The target is a DUF961 family protein from Staphylococcus.

Target sequence: MDLVVDFEKTFGEINFLGKEEKEVTKPTSDGGYTKTGEKFYKYTLASEVTGKDIVVKCDKEHEFKRFEPVKLVNGTVKPYVQNSGNFSMVNFSINAEDITSAGASSVDSVPNSKSQSK

Starting nanobody, numbered sequentially along its chain: QVQLQESGGGLVQPGGSLRLSCAASGRTNRGYVRSWFRQAPGKEREFVAVAFFLLDYTFYADSVQGRFTVSRDDAKNTVYLQMNSLKPEDTAVYYCAISYYEGNVLQPAYWGQGTQVTVSA

Predicted complex (target, then binder):
Amino acid sequence: MDLVVDFEKTFGEINFLGKEEKEVTKPTSDGGYTKTGEKFYKYTLASEVTGKDIVVKCDKEHEFKRFEPVKLVNGTVKPYVQNSGNFSMVNFSINAEDITSAGASSVDSVPNSKSQSK
Amino acid sequence: QVQLQESGGGLVQPGGSLRLSCAASGRTNRGYVRSWFRQAPGKEREFVAVAFFLLDYTFYADSVQGRFTVSRDDAKNTVYLQMNSLKPEDTAVYYCAISYYEGNVLQPAYWGQGTQVTVSA
């Protein structure tokens, strides 16, 4: 079951650090893998509140500047328990329908369409 | 410095119920979540449950799913673990932990002292 997550409330501002294009693969009968031609992207994002990077998967490609503030659109989390010997920990598969620039929000001194201060 | 104070452990018969409490002082809400672990004699500490307060969501280990429920009282900064349909296999010291997101992993950072739960006829 996937959770819809409001990442802004959880991680505060998140900043773009990098992306990797990945191809969806599926196993073959000989123990190898074959590419399906479908693509997705892994985005590495810094959380200012936690000071830690997160990895988010998204099917949509965007170009962001390094450290650009971004937002997740309809982020989802799939938690699972990963065992290491007898110890267990919670890991997350994190997905978003989209990732958009939060820096596109105007600074107070720039946009004229909302230049009514007060 | 965060302090965690667990309570509510005890001896209970199989099929019975207990409610554990974990009160915290001096925590930051962003990037930290409350989780429960347990350690049976001779075994490693294992994950039991976690509450994601901002998401109104809880996640459970398979062994306790459907029997244990996490709830919270934000005003008291307290998380509860309601344990129903207890089995002898649930016998353990139960620990509350403050966990944080370490990348895509929930990492326990600070532990309470633990409270003993014993399920025995």

All structures and binding outcomes here were computed, and none was measured.

## Candidate 1

Leu54Ile and Leu106Phe gave a large predicted loss against the starting design. In the original nanobody, CDR2's Leu54 lay against target Lys9, while CDR3's Leu106 made a backbone hydrogen bond to target Val90 and nestled against Val90 and Phe92. The mutant had no reliable pose. A phenyl ring may be too bulky there, though either mutation could be responsible.

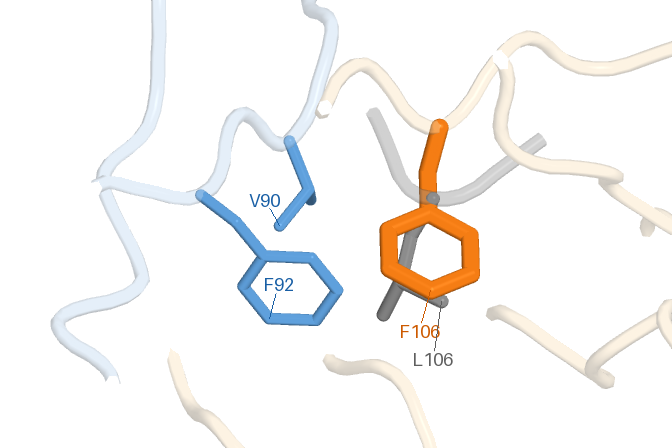
Leu106Phe beside target Val90 and Phe92, with the old side chain gray, the new one orange and target residues blue. Throughout, dashed lines are the polar contacts of just the one model drawn; a bond that most other predictions lack is treated as absent in the text.

## Candidate 2

With Leu54Glu and Val105Ser, predicted affinity increased, making this the running best. Val105 in CDR3 had rested on target Met89, whereas serine hydrogen-bonded to target Asn91. Glu54 only grazed target Lys9, despite their opposite charges. A small polar side chain plausibly suits the neighboring asparagine, but the two mutations were not separated.

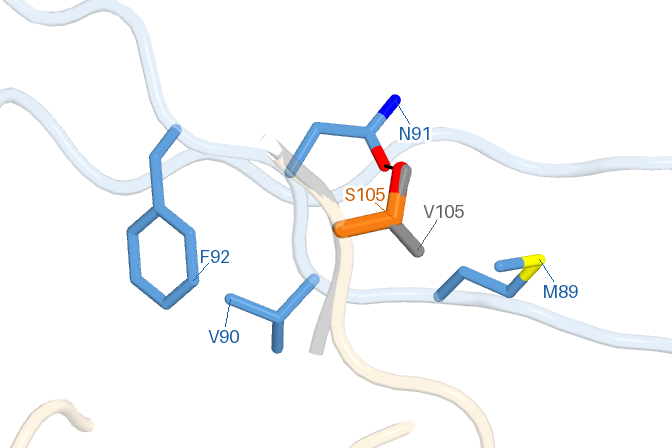
Val105Ser with target Met89, Val90, Asn91 and Phe92.

## Candidate 3

Tyr101Asn with Leu106Phe was predicted to bind far worse, and no dependable pose emerged. Tyr101 in CDR3 had covered target Thr10, Phe11, Thr50 and Phe92, a partly aromatic patch that a short, polar asparagine would probably cover poorly. Leu106Phe, shared with candidate 1, was also suspect.

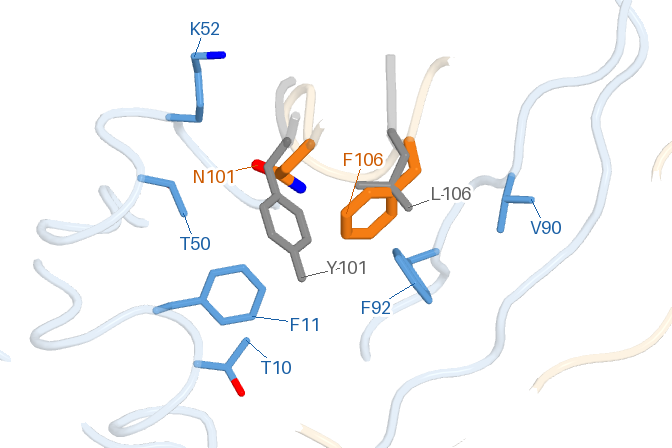
Tyr101Asn and Leu106Phe with target Thr10, Phe11, Thr50, Lys52, Val90 and Phe92.

## Candidate 4

Gly31Leu, Tyr101Leu and Glu102Ser produced a predicted gain and were carried forward. Leu101 gave up the target's threonines but held on to its Phe11 and Phe92, suggesting that a hydrophobic side chain without a ring was enough. Ser102 surrendered a salt bridge to target Lys52, and Leu31 in CDR1 found no consistent partner. These contacts do not explain the gain.

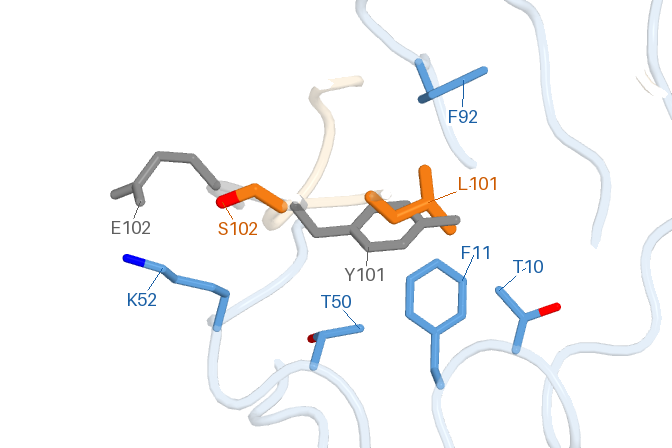
Tyr101Leu and Glu102Ser with target Thr10, Phe11, Thr50, Lys52 and Phe92.

## Candidate 5

Predicted affinity fell sharply with Phe59Pro, Gly103Tyr and Pro108Val. Phe59 in CDR2 had spread across target Pro79, Tyr80, Val81 and Val90. In CDR3, Gly103 had skimmed target Phe11 and Lys52 through Ile54, and Pro108 had no regular contact. The mutant could not be placed with confidence, perhaps because proline removed a broad ring and constrained the backbone.

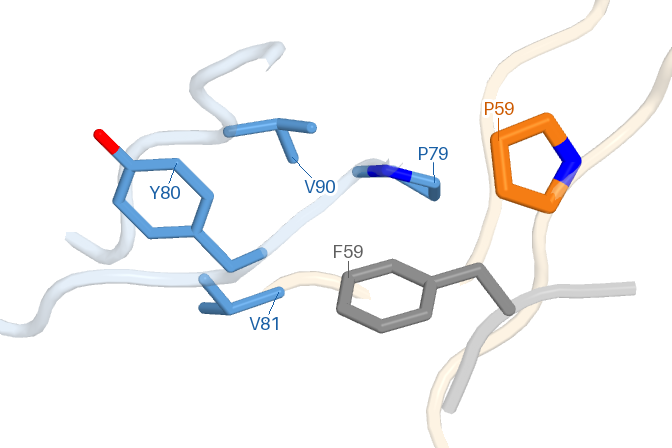
Phe59Pro with target Pro79, Tyr80, Val81 and Val90.

## Candidate 6

Tyr57Pro and Phe59Val, both in CDR2, brought a large predicted loss. Tyr57 had lain on target Met1 and Leu3, of which proline kept Leu3. Val59 reached only target Pro79. The pose shifted, and the nanobody's framework Phe47 came away from target Ser88. The smaller side chains likely left this hydrophobic surface underfilled.

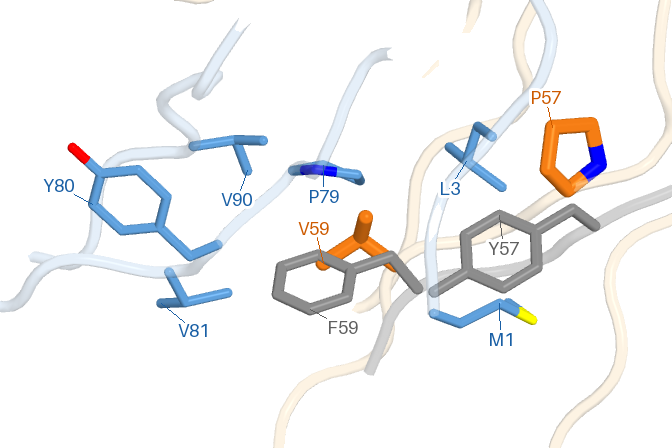
Phe59Val and Tyr57Pro with target Met1, Leu3, Pro79, Tyr80, Val81 and Val90.

## Candidate 7

The combination of Tyr57Phe, Gly103Tyr and Gln107Leu was predicted to bind worse. Phe57 traded target Met1 for Pro79 while keeping Leu3. Tyr103 leaned on target Asp53 and Val55 and formed a backbone hydrogen bond with Asp53, while position 107 still only brushed target Met89. However, the nanobody's Leu106 lost target Phe92, so the added bulk may have disturbed existing CDR3 packing.

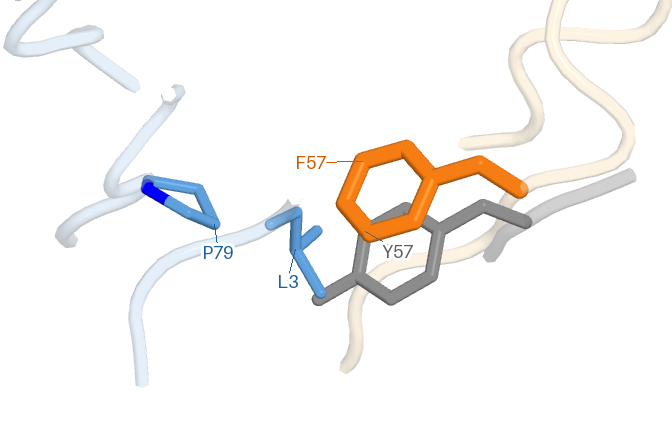
Tyr57Phe with target Leu3 and Pro79, the old binder laid onto the new pose.

## Candidate 8

A large predicted loss followed Leu55Phe, Tyr57Gln, Asn104Gly and Ser105Asp, with no trustworthy pose. Leu55 and Tyr57 had both touched target Leu3, and Ser105 had bonded to target Asn91. Asn104 in CDR3 had hydrogen-bonded to the backbone of target Val55 and Phe92, and also paired its own backbone with Phe92. Glycine has no side chain to offer those strands, which is one plausible cause.

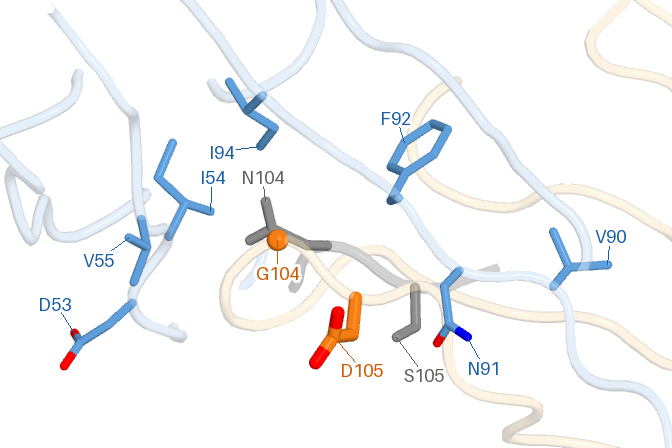
Asn104Gly and Ser105Asp with target Asp53, Ile54, Val55, Val90, Asn91, Phe92 and Ile94.

## Candidate 9

Tyr57Asn, Asn104Val and Leu106Ile lowered predicted affinity steeply and left the pose unresolved. Valine lacks the amide with which Asn104 reached the target backbone. Isoleucine branches closer to the main chain than leucine and may fit target Val90 and Phe92 less well. Asn57 also removed a ring from beside target Leu3.

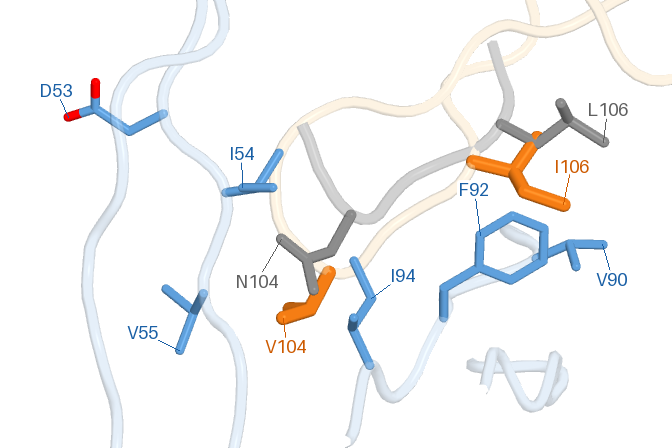
Asn104Val and Leu106Ile with target Asp53, Ile54, Val55, Val90, Phe92 and Ile94.

## Candidate 10

Carrying Phe59Gly, Leu101Asn and Asn104His, the nanobody was predicted to bind much worse and had no convincing pose. The first two mutations stripped away side chains that had met target Pro79 through Val81, Phe11 and Phe92. Histidine can form hydrogen bonds, but its larger ring may not reproduce the geometry of Asn104.

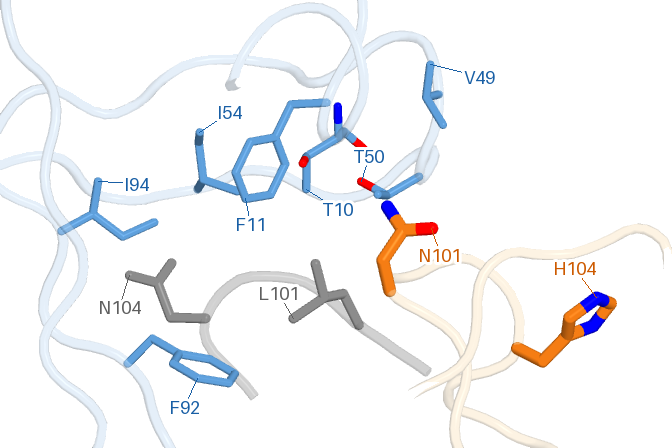
Asn104His and Leu101Asn with target Thr10, Phe11, Val49, Thr50, Ile54, Phe92 and Ile94, the variant laid onto the earlier design's pose.

## Candidate 11

Asn29Ser, Tyr57Ile, Tyr100Arg and Ser102Glu added up to a large predicted loss. Ile57 sat against target Asp6 and Thr10 instead of Met1 and Leu3, a more polar setting for a hydrocarbon side chain. Glu102 did not recover its salt bridge to target Lys52, and positions 29 and 100 still had no lasting contact. The nanobody's Phe47 and Phe59 lost target Ser88 and Tyr80, respectively, hinting at a wider disturbance.

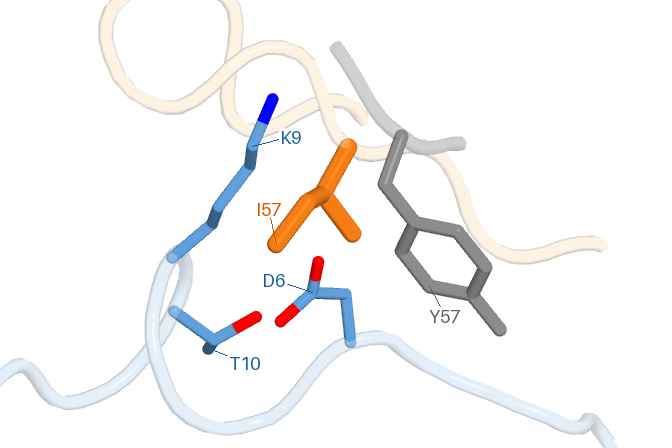
Tyr57Ile with target Asp6, Lys9 and Thr10, the old binder laid onto the new pose.

## Candidate 12

For Leu31Ser, Phe59Leu and Pro108Leu, predicted affinity dropped a long way. Leu59 retained target Pro79 and picked up Leu3 and Phe92, but left Tyr80, Val81 and Val90. Positions 31 and 108 had no persistent contact before or after. Hydrophobicity alone may therefore be insufficient at 59, where a flat ring had covered the strand.

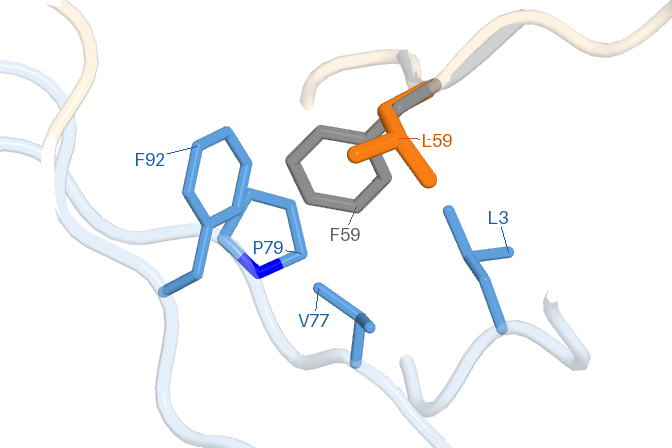
Phe59Leu with target Leu3, Val77, Pro79 and Phe92, the old binder laid onto the new pose.

## Candidate 13

Leu31Phe, Tyr57Gly, Gly103Tyr and Asn104Asp were predicted to weaken binding greatly, and no credible pose was found. Aspartate matches asparagine in size, but its charged side chain cannot donate a hydrogen bond to the target's backbone carbonyls. Lost packing at 57 and extra bulk at 103 could also have contributed.

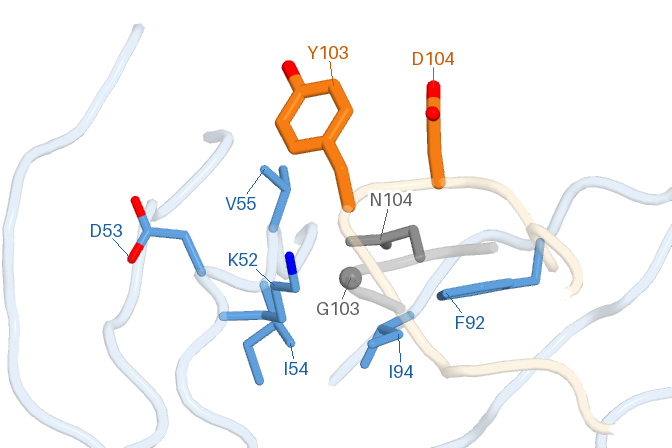
Asn104Asp and Gly103Tyr with target Lys52, Asp53, Ile54, Val55, Phe92 and Ile94.

## Candidate 14

Asn29Ser, Asp56Gly, Tyr57Phe and Ser99Leu raised predicted affinity, and this became the running best. Phe57 moved from target Met1 and Leu3 to Val77 and Pro79, and Leu99 in CDR3 reached target Val90, where serine had made no stable contact. Gly56 grazed target Val5, while Ser29 stayed clear.

The nanobody's Leu55 gained target Thr10 and Phe92, although its Phe52 left Phe92 and its Phe47 left Ser88. Better hydrophobic packing is a reasonable explanation, but Phe57 had also featured in candidate 7's predicted loss and cannot take the credit alone.

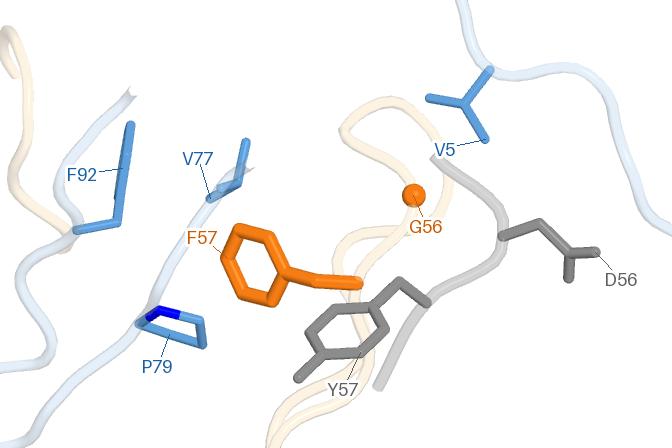
Tyr57Phe and Asp56Gly with target Val5, Val77, Pro79 and Phe92, the old binder laid onto the new pose.

## Candidate 15

Glu54Val and Phe59His resulted in a predicted loss. Val54 added target Thr10 to the contact with Lys9. His59, however, kept only target Val81, letting go of Pro79 and Tyr80. Its smaller, more polar ring probably suits that surface less well than phenylalanine does.

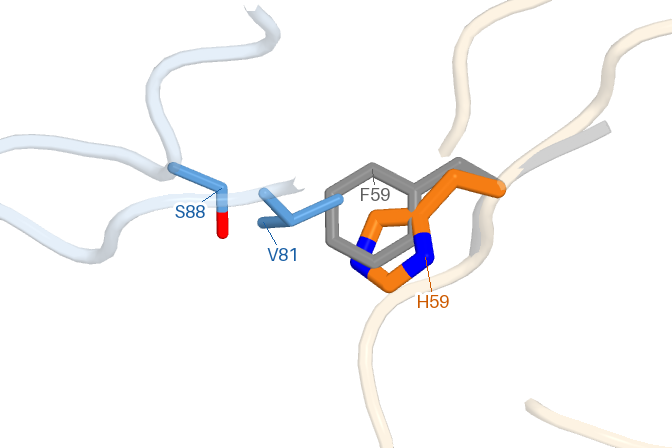
Phe59His with target Val81 and Ser88, the old binder laid onto the new pose.

## Candidate 16

With Phe57Met and Gln107Ile, the nanobody was predicted to bind better, and both mutations were kept. Met57 held target Pro79 and exchanged Val77 for Phe92. Ile107, like the glutamine before it, hardly met target Met89. The contacts point toward flexible methionine settling against the aromatic ring, although its effect was not isolated.

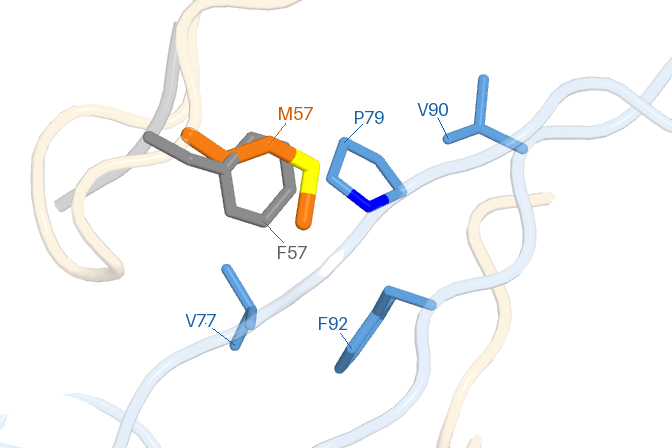
Phe57Met with target Val77, Pro79, Val90 and Phe92.

## Candidate 17

Ser102Ile and Leu106Val caused a steep decrease in predicted affinity. Ile102 pressed against target Lys52, which serine had only skimmed. Val106 preserved the backbone bond and packing with target Val90 but fell short of Phe92. The nanobody's Leu55 and Met57 lost Phe92 too. Although its Phe52 regained that ring, shortening residue 106 may have loosened the surrounding cluster.

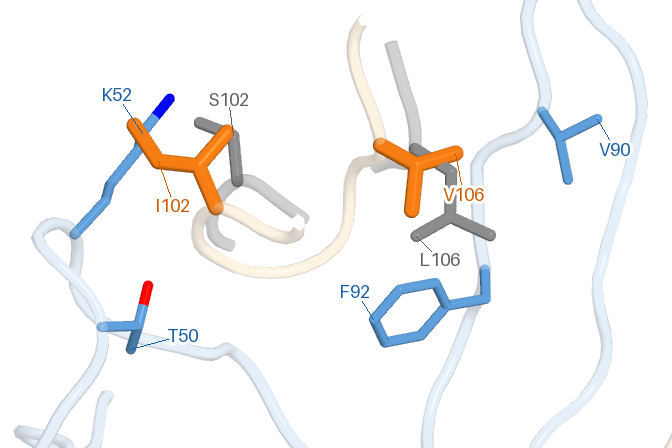
Leu106Val and Ser102Ile with target Thr50, Lys52, Val90 and Phe92.

## Candidate 18

Phe52Gln, Ile107Trp and Pro108Phe were predicted to bind far worse. Trp107 made fuller contact with target Met89, and Phe108 met target Phe87 in place of proline's Ser88 and Met89. Gln52 in CDR2 lost a faint contact with target Thr10. Meanwhile, the nanobody's Leu55 parted from target Phe7, Phe11 and Phe92, which probably outweighed the new packing.

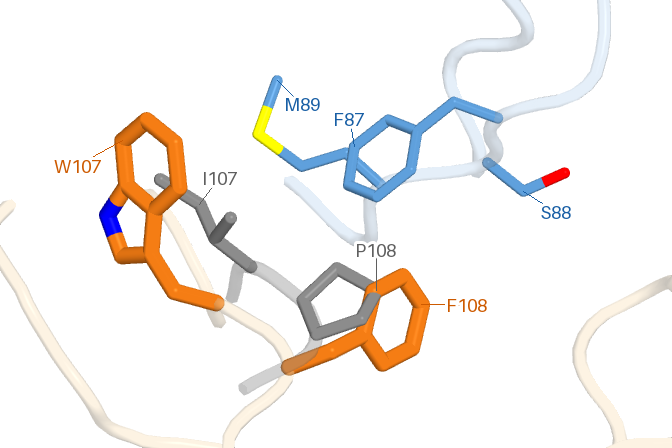
Pro108Phe and Ile107Trp with target Phe87, Ser88 and Met89.

## Candidate 19

Arg30Lys, Gly56Leu, Phe59Tyr and Leu106Gln gave a large predicted loss, with no reliable pose. Arg30 in CDR1 had hydrogen-bonded to the backbone of target Lys9 and rested on Val49, while Gly56 had no regular partner. Tyr59 and Gln106 both brought polar groups to positions that had faced target Val90, a likely mismatch.

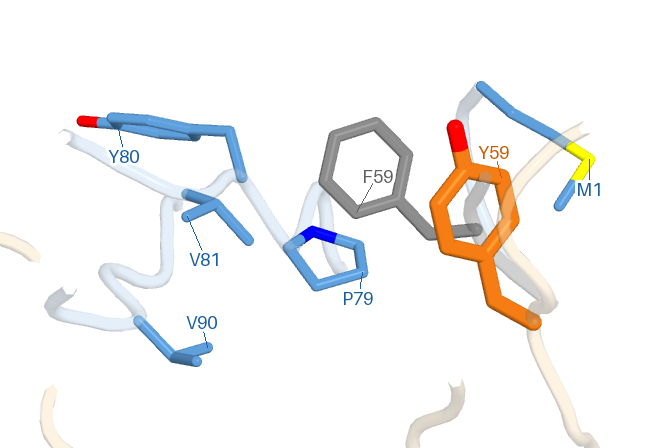
Phe59Tyr with target Met1, Pro79, Tyr80, Val81 and Val90.

## The best design and what the target wants

Candidate 16 was the best overall, with a confidently modelled interface and far better predicted binding than the start. It combined the mutations of candidates 2, 4, 14 and 16.

Final sequence: QVQLQESGGGLVQPGGSLRLSCAASGRTSRLYVRSWFRQAPGKEREFVAVAFFELGMTFYADSVQGRFTVSRDDAKNTVYLQMNSLKPEDTAVYYCAILYLSGNSLIPAYWGQGTQVTVSA

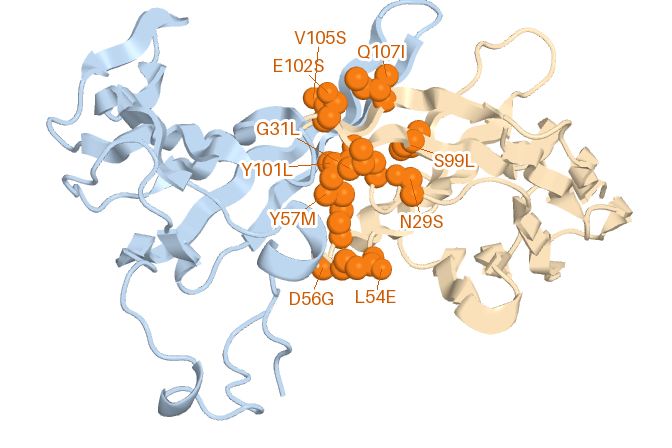
The final complex, with the target pale blue, the binder pale orange and side chains that differ from the start as orange spheres.

The predictions favor hydrophobic side chains gathered around target Phe92. The nanobody's Leu55, Met57, Leu101 and Leu106 all met that ring, with Leu55 and Leu101 also reaching target Phe11. Nearby, its Phe59 covered target Pro79 through Val81 and joined framework Phe47 on Val81 and Val90.

They also favor CDR3 hydrogen bonds along the target's strands: Asn104 to the backbone of Val55 and Phe92, Ser105 to Asn91, and the backbone of Leu106 to Val90. In CDR1, Arg30 added a bond to the backbone of target Lys9. The salt bridge to target Lys52 and the hydrogen bond to target Ser88 appeared dispensable.

Because mutations always came in groups, the cautions are inferences. Every replacement of Phe59, Asn104 or Leu106 accompanied a predicted loss, even conservative ones, as did asparagine at 101 and tyrosine at 103. The predictions favor keeping that phenylalanine, asparagine and leucine, holding 101 hydrophobic and 103 small, and avoiding new contacts that come at the expense of packing on target Phe92.